# Mutational analysis of a nanobody designed against a MIP18 family-like protein

The target is a MIP18 family-like domain-containing protein from the Bacteroidota/Chlorobiota group.

Target sequence: MERDFLRDGREADDLSELEDGMVQVMRTIYDPEIPVPIWDLGLIYGWTIEDAPEADGKDVTVKMTLTAPNCPAAETLPAEVEQGVNALEGVAHAKIDLVFVPSYSMEMLSDEARLTLGFM

Starting nanobody, numbered sequentially along the chain: EVQLQASGGGFVQPGGSLRLSCAASGAPSFLKYLGWFRQAPGKEREFVSAIDTDDDDIHYYADSVKGRFTISRDNSKNTVYLQMNSLRAEDTATYYCAWILYIDYPDALAYWGQGTQVTVSS

Here is the predicted structure of the unmutated complex.
Amino acid sequence: MERDFLRDGREADDLSELEDGMVQVMRTIYDPEIPVPIWDLGLIYGWTIEDAPEADGKDVTVKMTLTAPNCPAAETLPAEVEQGVNALEGVAHAKIDLVFVPSYSMEMLSDEARLTLGFM
Amino acid sequence: EVQLQASGGGFVQPGGSLRLSCAASGAPSFLKYLGWFRQAPGKEREFVSAIDTDDDDIHYYADSVKGRFTISRDNSKNTVYLQMNSLRAEDTATYYCAWILYIDYPDALAYWGQGTQVTVSS
């Protein structure tokens, strides 16, 4: 299973139970300087979920970015996402694919984030 | 509500001076800098100058304008100014004021004001 939120948007209502749990984790994690969850900030570009080859459960790779390559969160946010997803039931291994293409921009914000941050 | 109104652009001869103003209200607390960018036709928008919103005594300037431009903010913190002296043809651009989070990555999160045209020509 693969999700690409840049192409397909983040408002699909066909998420599996594991995927709903992943979004819940991402809604608890905040950039240290920006008062919205990283899910609404648009830092999560997508993920892949596959059967683990040598263990029970799923291997999850989360593709994500940061608001800037050298921001204060560069070491903490990927670790928080990895730890939170890895703790979910049914996950054998979680890893982060940290990317900077496409570059983060205001277009990544959810409507809720735009409202909260005063862009709407 | 965040509002940014830039003014003070115009036509000036080389060596002349202009003072740009940006009326800024409703500042979002998470944005760290208030300042100026410029864009000439066919070029990317480039940084000019900014004030750190946590400390108005901390000012930043692009190398191309150091010593000629001075940024300041009034006591009410509602207006930022850019004093532009010793103007050159290369300073011709549309000038924008903005609240920004990162000077090096302004497109990440920013509020942009309307641009004001500065034209330096004989």

All structures and binding outcomes here are computational predictions, and none has been measured.

## F30→Y, Y105→E, A110→L and Y111→T

In the starting design, the initial reference, CDR1 residue F30 lies against target P35, L117 and F119. In CDR3, Y105 covers target A68 and P69, A110 grazes target M106 and F119, and Y111 rests on target G118 and F119 while hydrogen-bonding to the backbone of L117 and G118. With all four mutated, predicted affinity falls sharply. No reliable binding mode emerges, and the loss cannot be assigned to any one mutation.

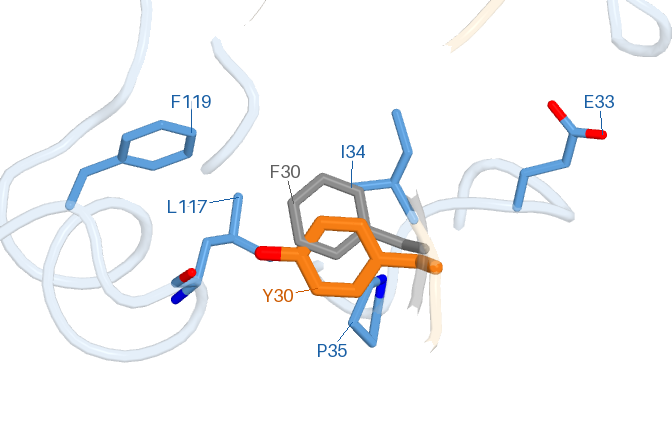
F30→Y overlaid on the reference pose near target P35, L117 and F119, with the old side chain in gray, the new one in orange and target residues in blue. Each close-up shows one of several predicted models, with close polar atoms joined by dashes; a bond that most other predictions lack is treated as absent in the text.

## Y111→F

This mutation removes the hydroxyl from the binder ring that hydrogen-bonds to the target backbone at L117 and G118. Predicted binding is essentially unchanged, and the reference keeps Y111. F111 loses the hydrogen bonds but still lies on target G118 and F119, suggesting that the ring contributes more than the hydroxyl.

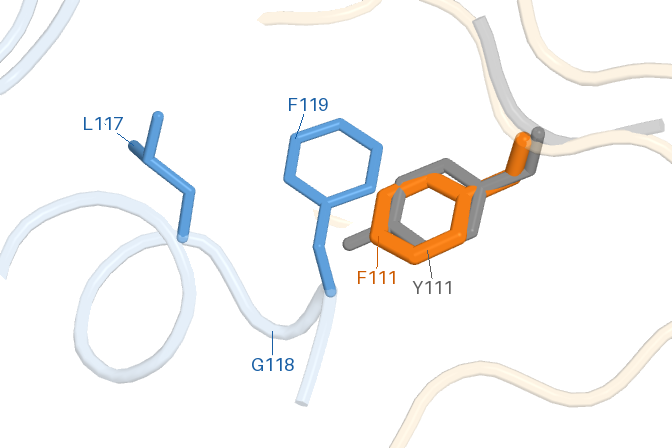
Y111→F beside target L117, G118 and F119.

## Y105→R

Arginine replaces the binder tyrosine that covers target A68 and P69. The variant ranks far worse, and its placement on the target is uncertain. Alanine and proline offer a small nonpolar surface that probably suits a flat ring better than a flexible, charged chain.

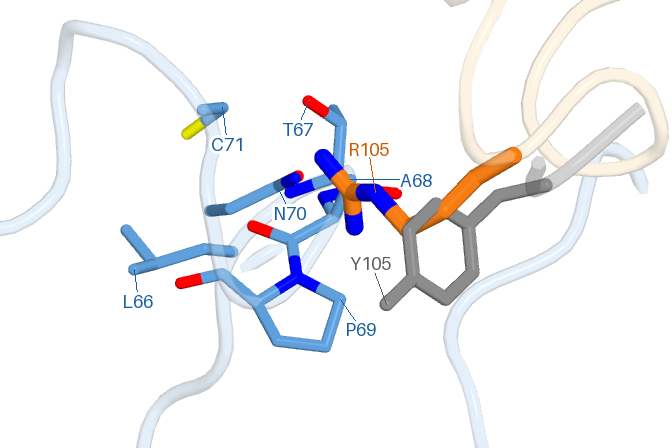
Y105→R overlaid on the reference pose, with target residues L66 to C71.

## Y102→G

Y102, in CDR3, hydrogen-bonds to target T67 and contacts T67, A68 and C71. The predicted effect of removing its side chain is negative. G102 has no persistent contact with the target, and a new contact between binder L109 and target M106 does not compensate. The side chain at 102 appears to help anchor the loop.

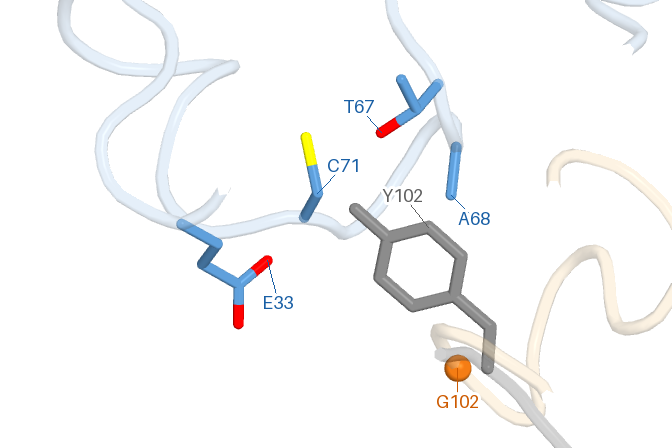
Y102→G near target E33, T67, A68 and C71.

## Y102→H

The same tyrosine, bonded to target T67 and touching A68 and C71, now becomes histidine. Predicted affinity rises, and this variant becomes the reference. H102 retains the hydrogen bond and the packing against T67 and A68, but no longer reaches C71. A compact polar ring may fit this site more comfortably, although the contacts alone do not explain the gain.

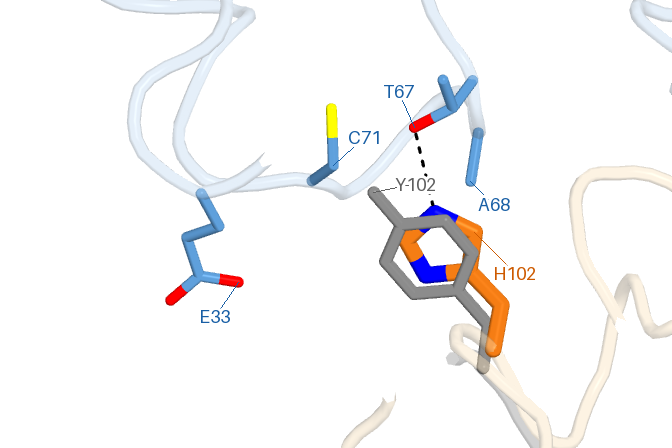
Y102→H near target E33, T67, A68 and C71.

## F30→I, L101→I, Y105→L and Y111→F

Binder F30 contacts target P35, L117 and F119, and L101, in CDR3, sits against target I34. Y105 covers target A68 and P69, and Y111 meets the target's L117–F119 segment. Predicted binding is much weaker after the four mutations, and no dependable complex is obtained. Y111→F was neutral alone in the starting design, so the other mutations, or their combination, are the likelier cause. Keeping these positions hydrophobic is evidently not enough.

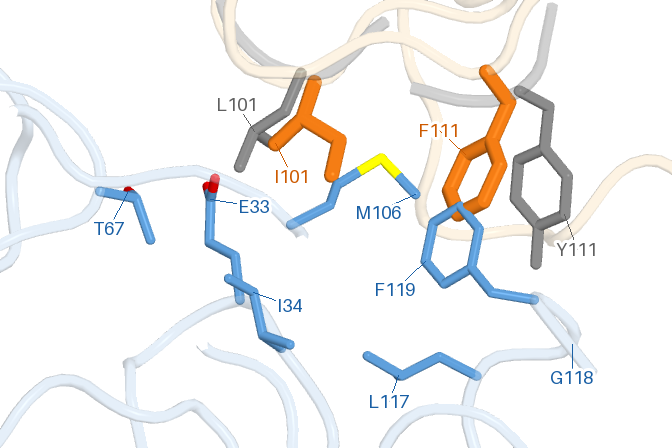
Y111→F and L101→I overlaid on the reference pose, with target residues including I34, L117, G118 and F119.

## F30→L, L101→N, L109→Q and A110→V

Binder L109, in CDR3, contacts three hydrophobic target residues: I34, F119 and the target's own L109. It is mutated along with F30 (on target P35, L117 and F119), L101 (on I34) and A110 (at the edge of M106 and F119). The predicted effect is strongly negative, leaving the binding mode unresolved. Placing two polar amides against a nonpolar surface is plausibly costly, but neither is tested alone.

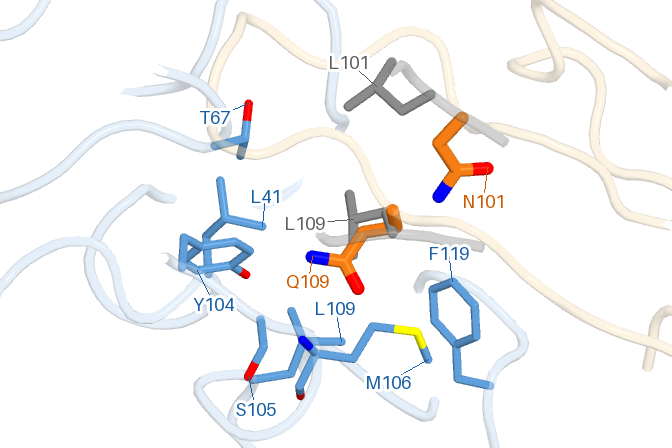
L109→Q and L101→N overlaid on the reference pose, with target residues including M106, L109 and F119.

## D107→G

D107, in CDR3, forms a main-chain hydrogen bond with the backbone of target M106. Although glycine has the same backbone groups, this variant ranks far worse. The bond disappears, and binder L109 loses its contacts with target I34, L109 and F119. Binder V2 now meets target G118 and F119, and F30 reaches I34, suggesting that the nanobody has shifted. Aspartate may maintain a loop shape that flexible glycine cannot.

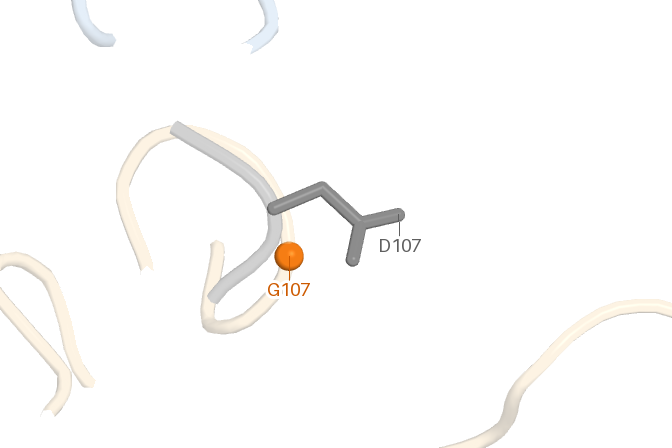
D107→G, with no target residue close enough to be drawn.

## Y111→W

A larger ring replaces binder Y111, which lies on target G118 and F119 and bonds to the backbone of L117 and G118. Predicted affinity drops steeply. W111 contacts target M106 and F119 instead, while binder F30 gains I34. Binder D107 loses its bond to M106, and binder L109 trades target L109 and F119 for M106. With these neighbors, the indole seems to displace CDR3.

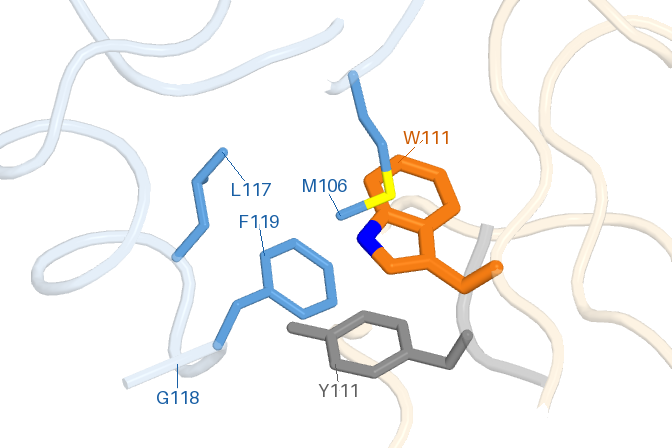
Y111→W beside target M106, L117, G118 and F119.

## H102→S, A108→T, A110→L and Y111→V

These mutations all lie in CDR3. H102 hydrogen-bonds to target T67, A108 pairs its backbone with that of target M106, A110 brushes M106 and F119, and Y111 meets the L117–F119 segment. The variant ranks far below the reference and yields no trustworthy arrangement of the two chains. Losing two rings while enlarging two alanines could disrupt both packing and loop shape, but these effects cannot be separated.

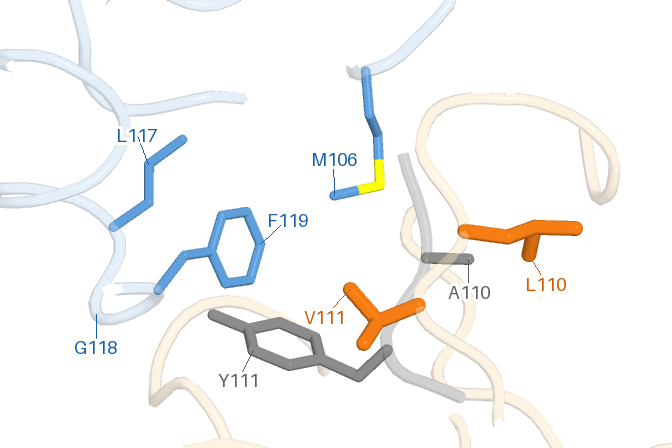
Y111→V and A110→L near target M106, L117, G118 and F119.

## F30→V, Y33→H, I100→V and Y111→W

Binder F30 and Y111 both touch target L117 and F119, with F30 also on P35 and Y111 also on G118. Binder Y33 (CDR1) and I100 (CDR3) make no lasting target contact. Predicted binding is stronger, and all four mutations enter the reference.

V30 now contacts target I34 and F119, and binder P28, L31 and W111 also gather around F119. H33 and V100 remain off the interface, and binder L109 loses target L109. Since Y111→W alone was strongly unfavorable, its effect depends on the accompanying mutations. The smaller residue at 30 may make room for the indole and let CDR1 close around F119, but no variant isolates this pairing.

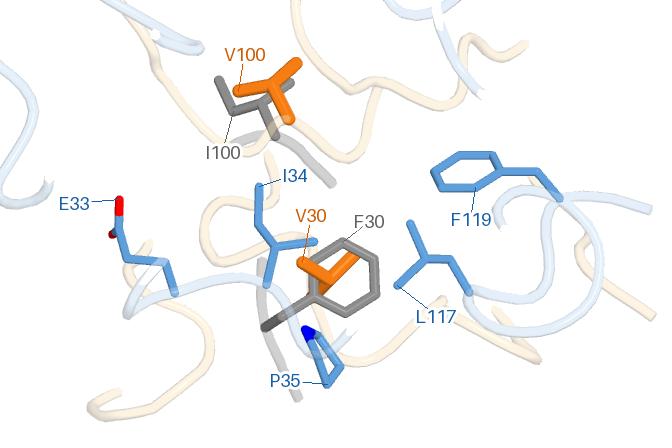
F30→V and I100→V, with target E33, I34, P35, L117 and F119.

## Y105→T

Threonine replaces the binder ring lying over target A68 and P69. The predicted effect is negative. T105 only skims target T67, A68 and P69, and is probably too short to cover this surface. Together with the arginine result, this points to a preference for a broad aromatic side chain.

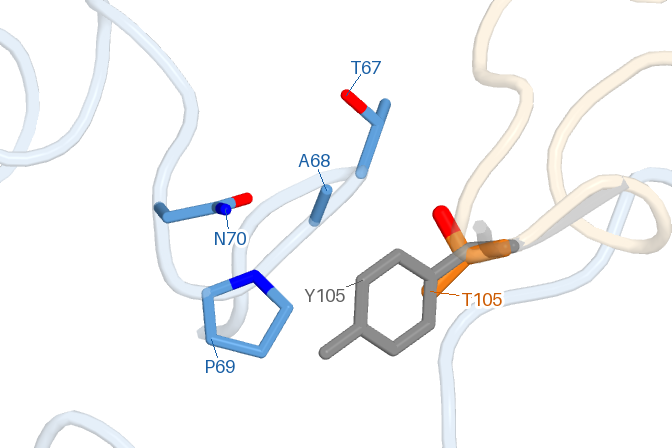
Y105→T beside target T67, A68, P69 and N70.

## V30→S, L101→Y, Y105→V and A110→I

In the reference, binder V30 contacts target I34 and F119, L101 contacts I34, Y105 covers A68 and P69, and A110 lightly touches M106 and F119. Predicted affinity falls a long way, and the model does not settle on a binding mode. Loss of the Y105 ring may contribute, as the single mutations there suggest, but the other three could also matter.

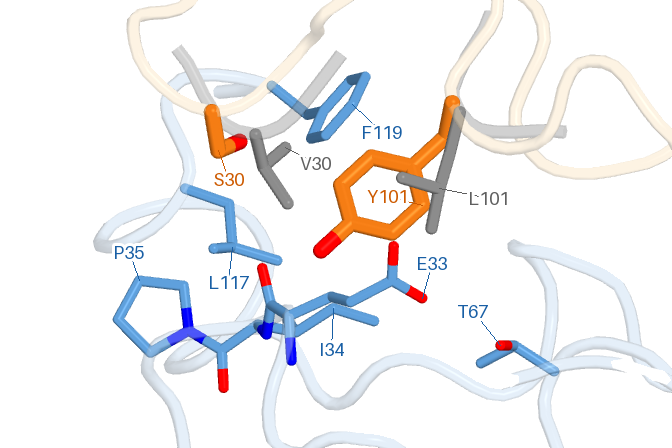
V30→S and L101→Y overlaid on the reference pose, with target residues including E33, I34, P35 and F119.

## L101→F

The binder leucine against target I34 becomes aromatic. The variant ranks about level with the reference, which keeps L101. F101 touches target E33 as well as I34, and binder L109 regains target L109. The site apparently accommodates a larger hydrophobic group, though the added contacts bring no predicted benefit.

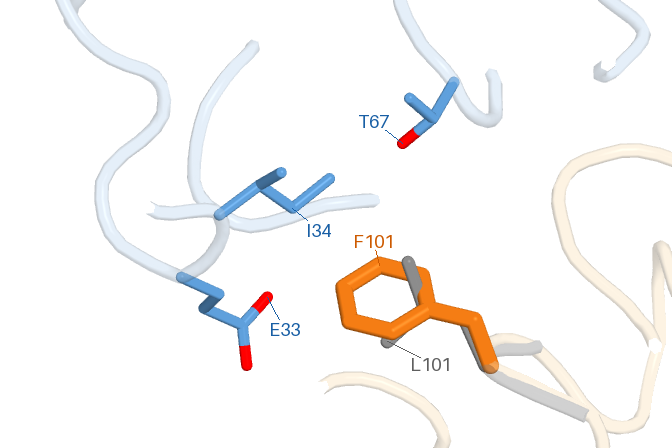
L101→F beside target E33, I34 and T67.

## D57→S

D57, in the binder's CDR2, has no sustained contact with the target. Serine here leaves predicted affinity about the same and is not carried forward. S57 also stays clear of the target, although binder L109 again picks up target L109. The charge at this position seems to matter little.

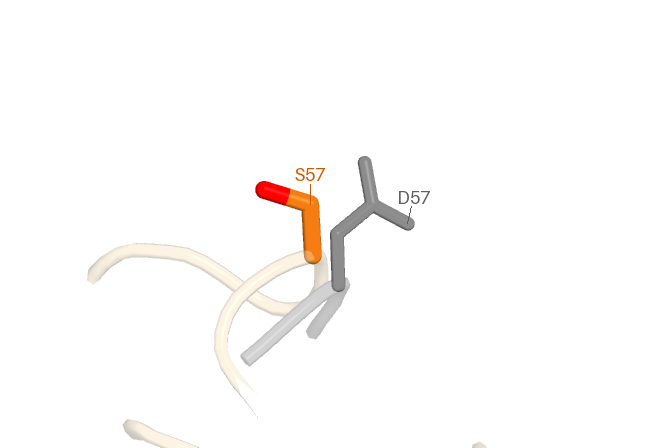
D57→S, with no target residue near enough to be shown.

## A108→W

Binder A108 sits against target T67 and hydrogen-bonds through its backbone to target M106. With tryptophan here, predicted binding is far weaker, and the nanobody cannot be placed reliably. Backbone pairing brings the chains close together, probably leaving too little space for an indole.

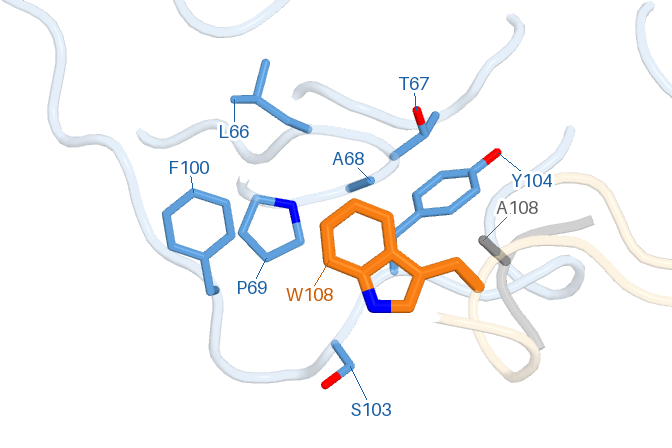
A108→W among target residues including L66, T67, F100 and Y104.

## L101→I

This mutation moves the branch point of the binder side chain that contacts target I34. The variant ranks worse. I101 still touches I34 and binder L109 regains target L109, but binder A108 loses its contact with target T67. Because both leucine and phenylalanine are tolerated, branching next to the backbone may be what disturbs the loop.

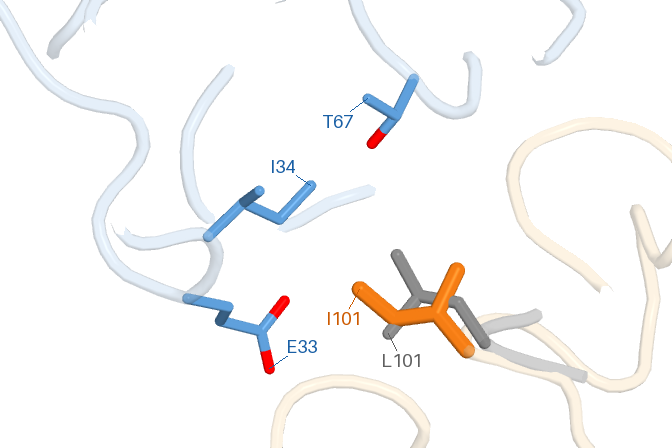
L101→I beside target E33, I34 and T67.

## V30→T

Threonine puts a hydroxyl in place of one methyl of binder V30, which contacts target I34 and F119. Predicted affinity falls. T30 touches target P35 instead, and binder P28 and L31 both lose F119. As the two side chains are similar in shape, the added polarity is the likely reason this nonpolar cluster comes apart.

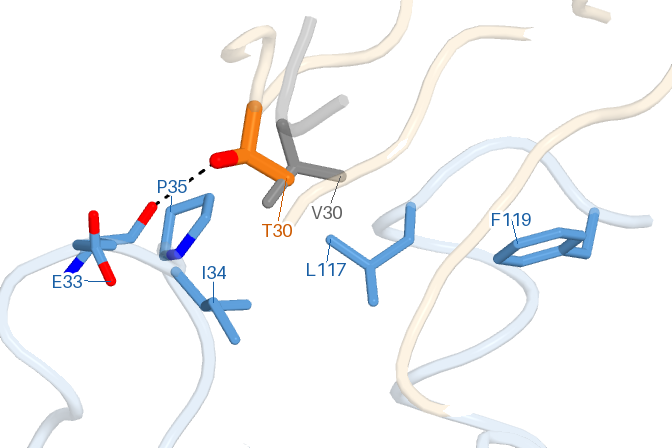
V30→T near target E33, I34, P35, L117 and F119.

## Final design

The best design overall carries F30→V, Y33→H, I100→V, Y102→H and Y111→W. It ranks far better than the starting nanobody, and its interface is predicted with moderate confidence.

Final sequence: EVQLQASGGGFVQPGGSLRLSCAASGAPSVLKHLGWFRQAPGKEREFVSAIDTDDDDIHYYADSVKGRFTISRDNSKNTVYLQMNSLRAEDTATYYCAWVLHIDYPDALAWWGQGTQVTVSS

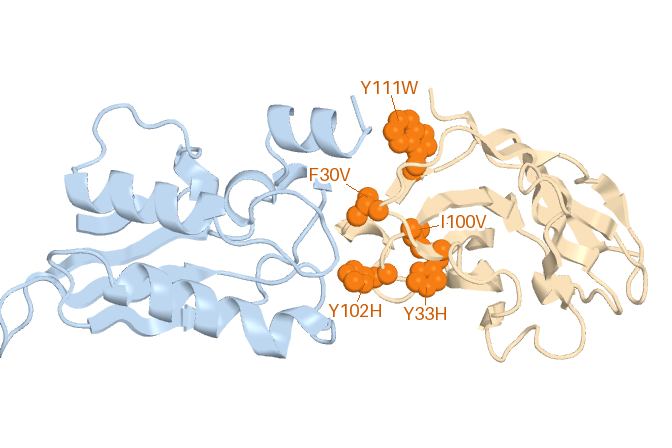
The whole final complex, with the target in pale blue, the binder in pale orange and side chains that differ from the start as orange spheres.

## What the predictions favor against this target

The predictions favor a largely nonpolar surface around target F119 and I34. Binder P28, V30, L31, L109 and W111 surround F119, while V30 and L101 meet I34. Position 30 does better with valine than with polar threonine, and position 101 accepts leucine or phenylalanine more readily than isoleucine. Position 111 is aromatic in every well-ranked design, but tryptophan is favored only in combination with V30, H33 and V100.

Along target T67–P69, the preferred binder residues are a hydrogen-bonding ring at 102, with histidine ahead of tyrosine, and a tyrosine at 105. Backbone pairing with target M106 appears best served by keeping D107 and a small residue at 108.

The predictions argue against glycine at binder positions 102 or 107, arginine or threonine at 105, and tryptophan at 108. Every variant that enlarges A110 also ranks far worse, though always alongside other mutations, so keeping alanine there is a precaution rather than a demonstrated requirement.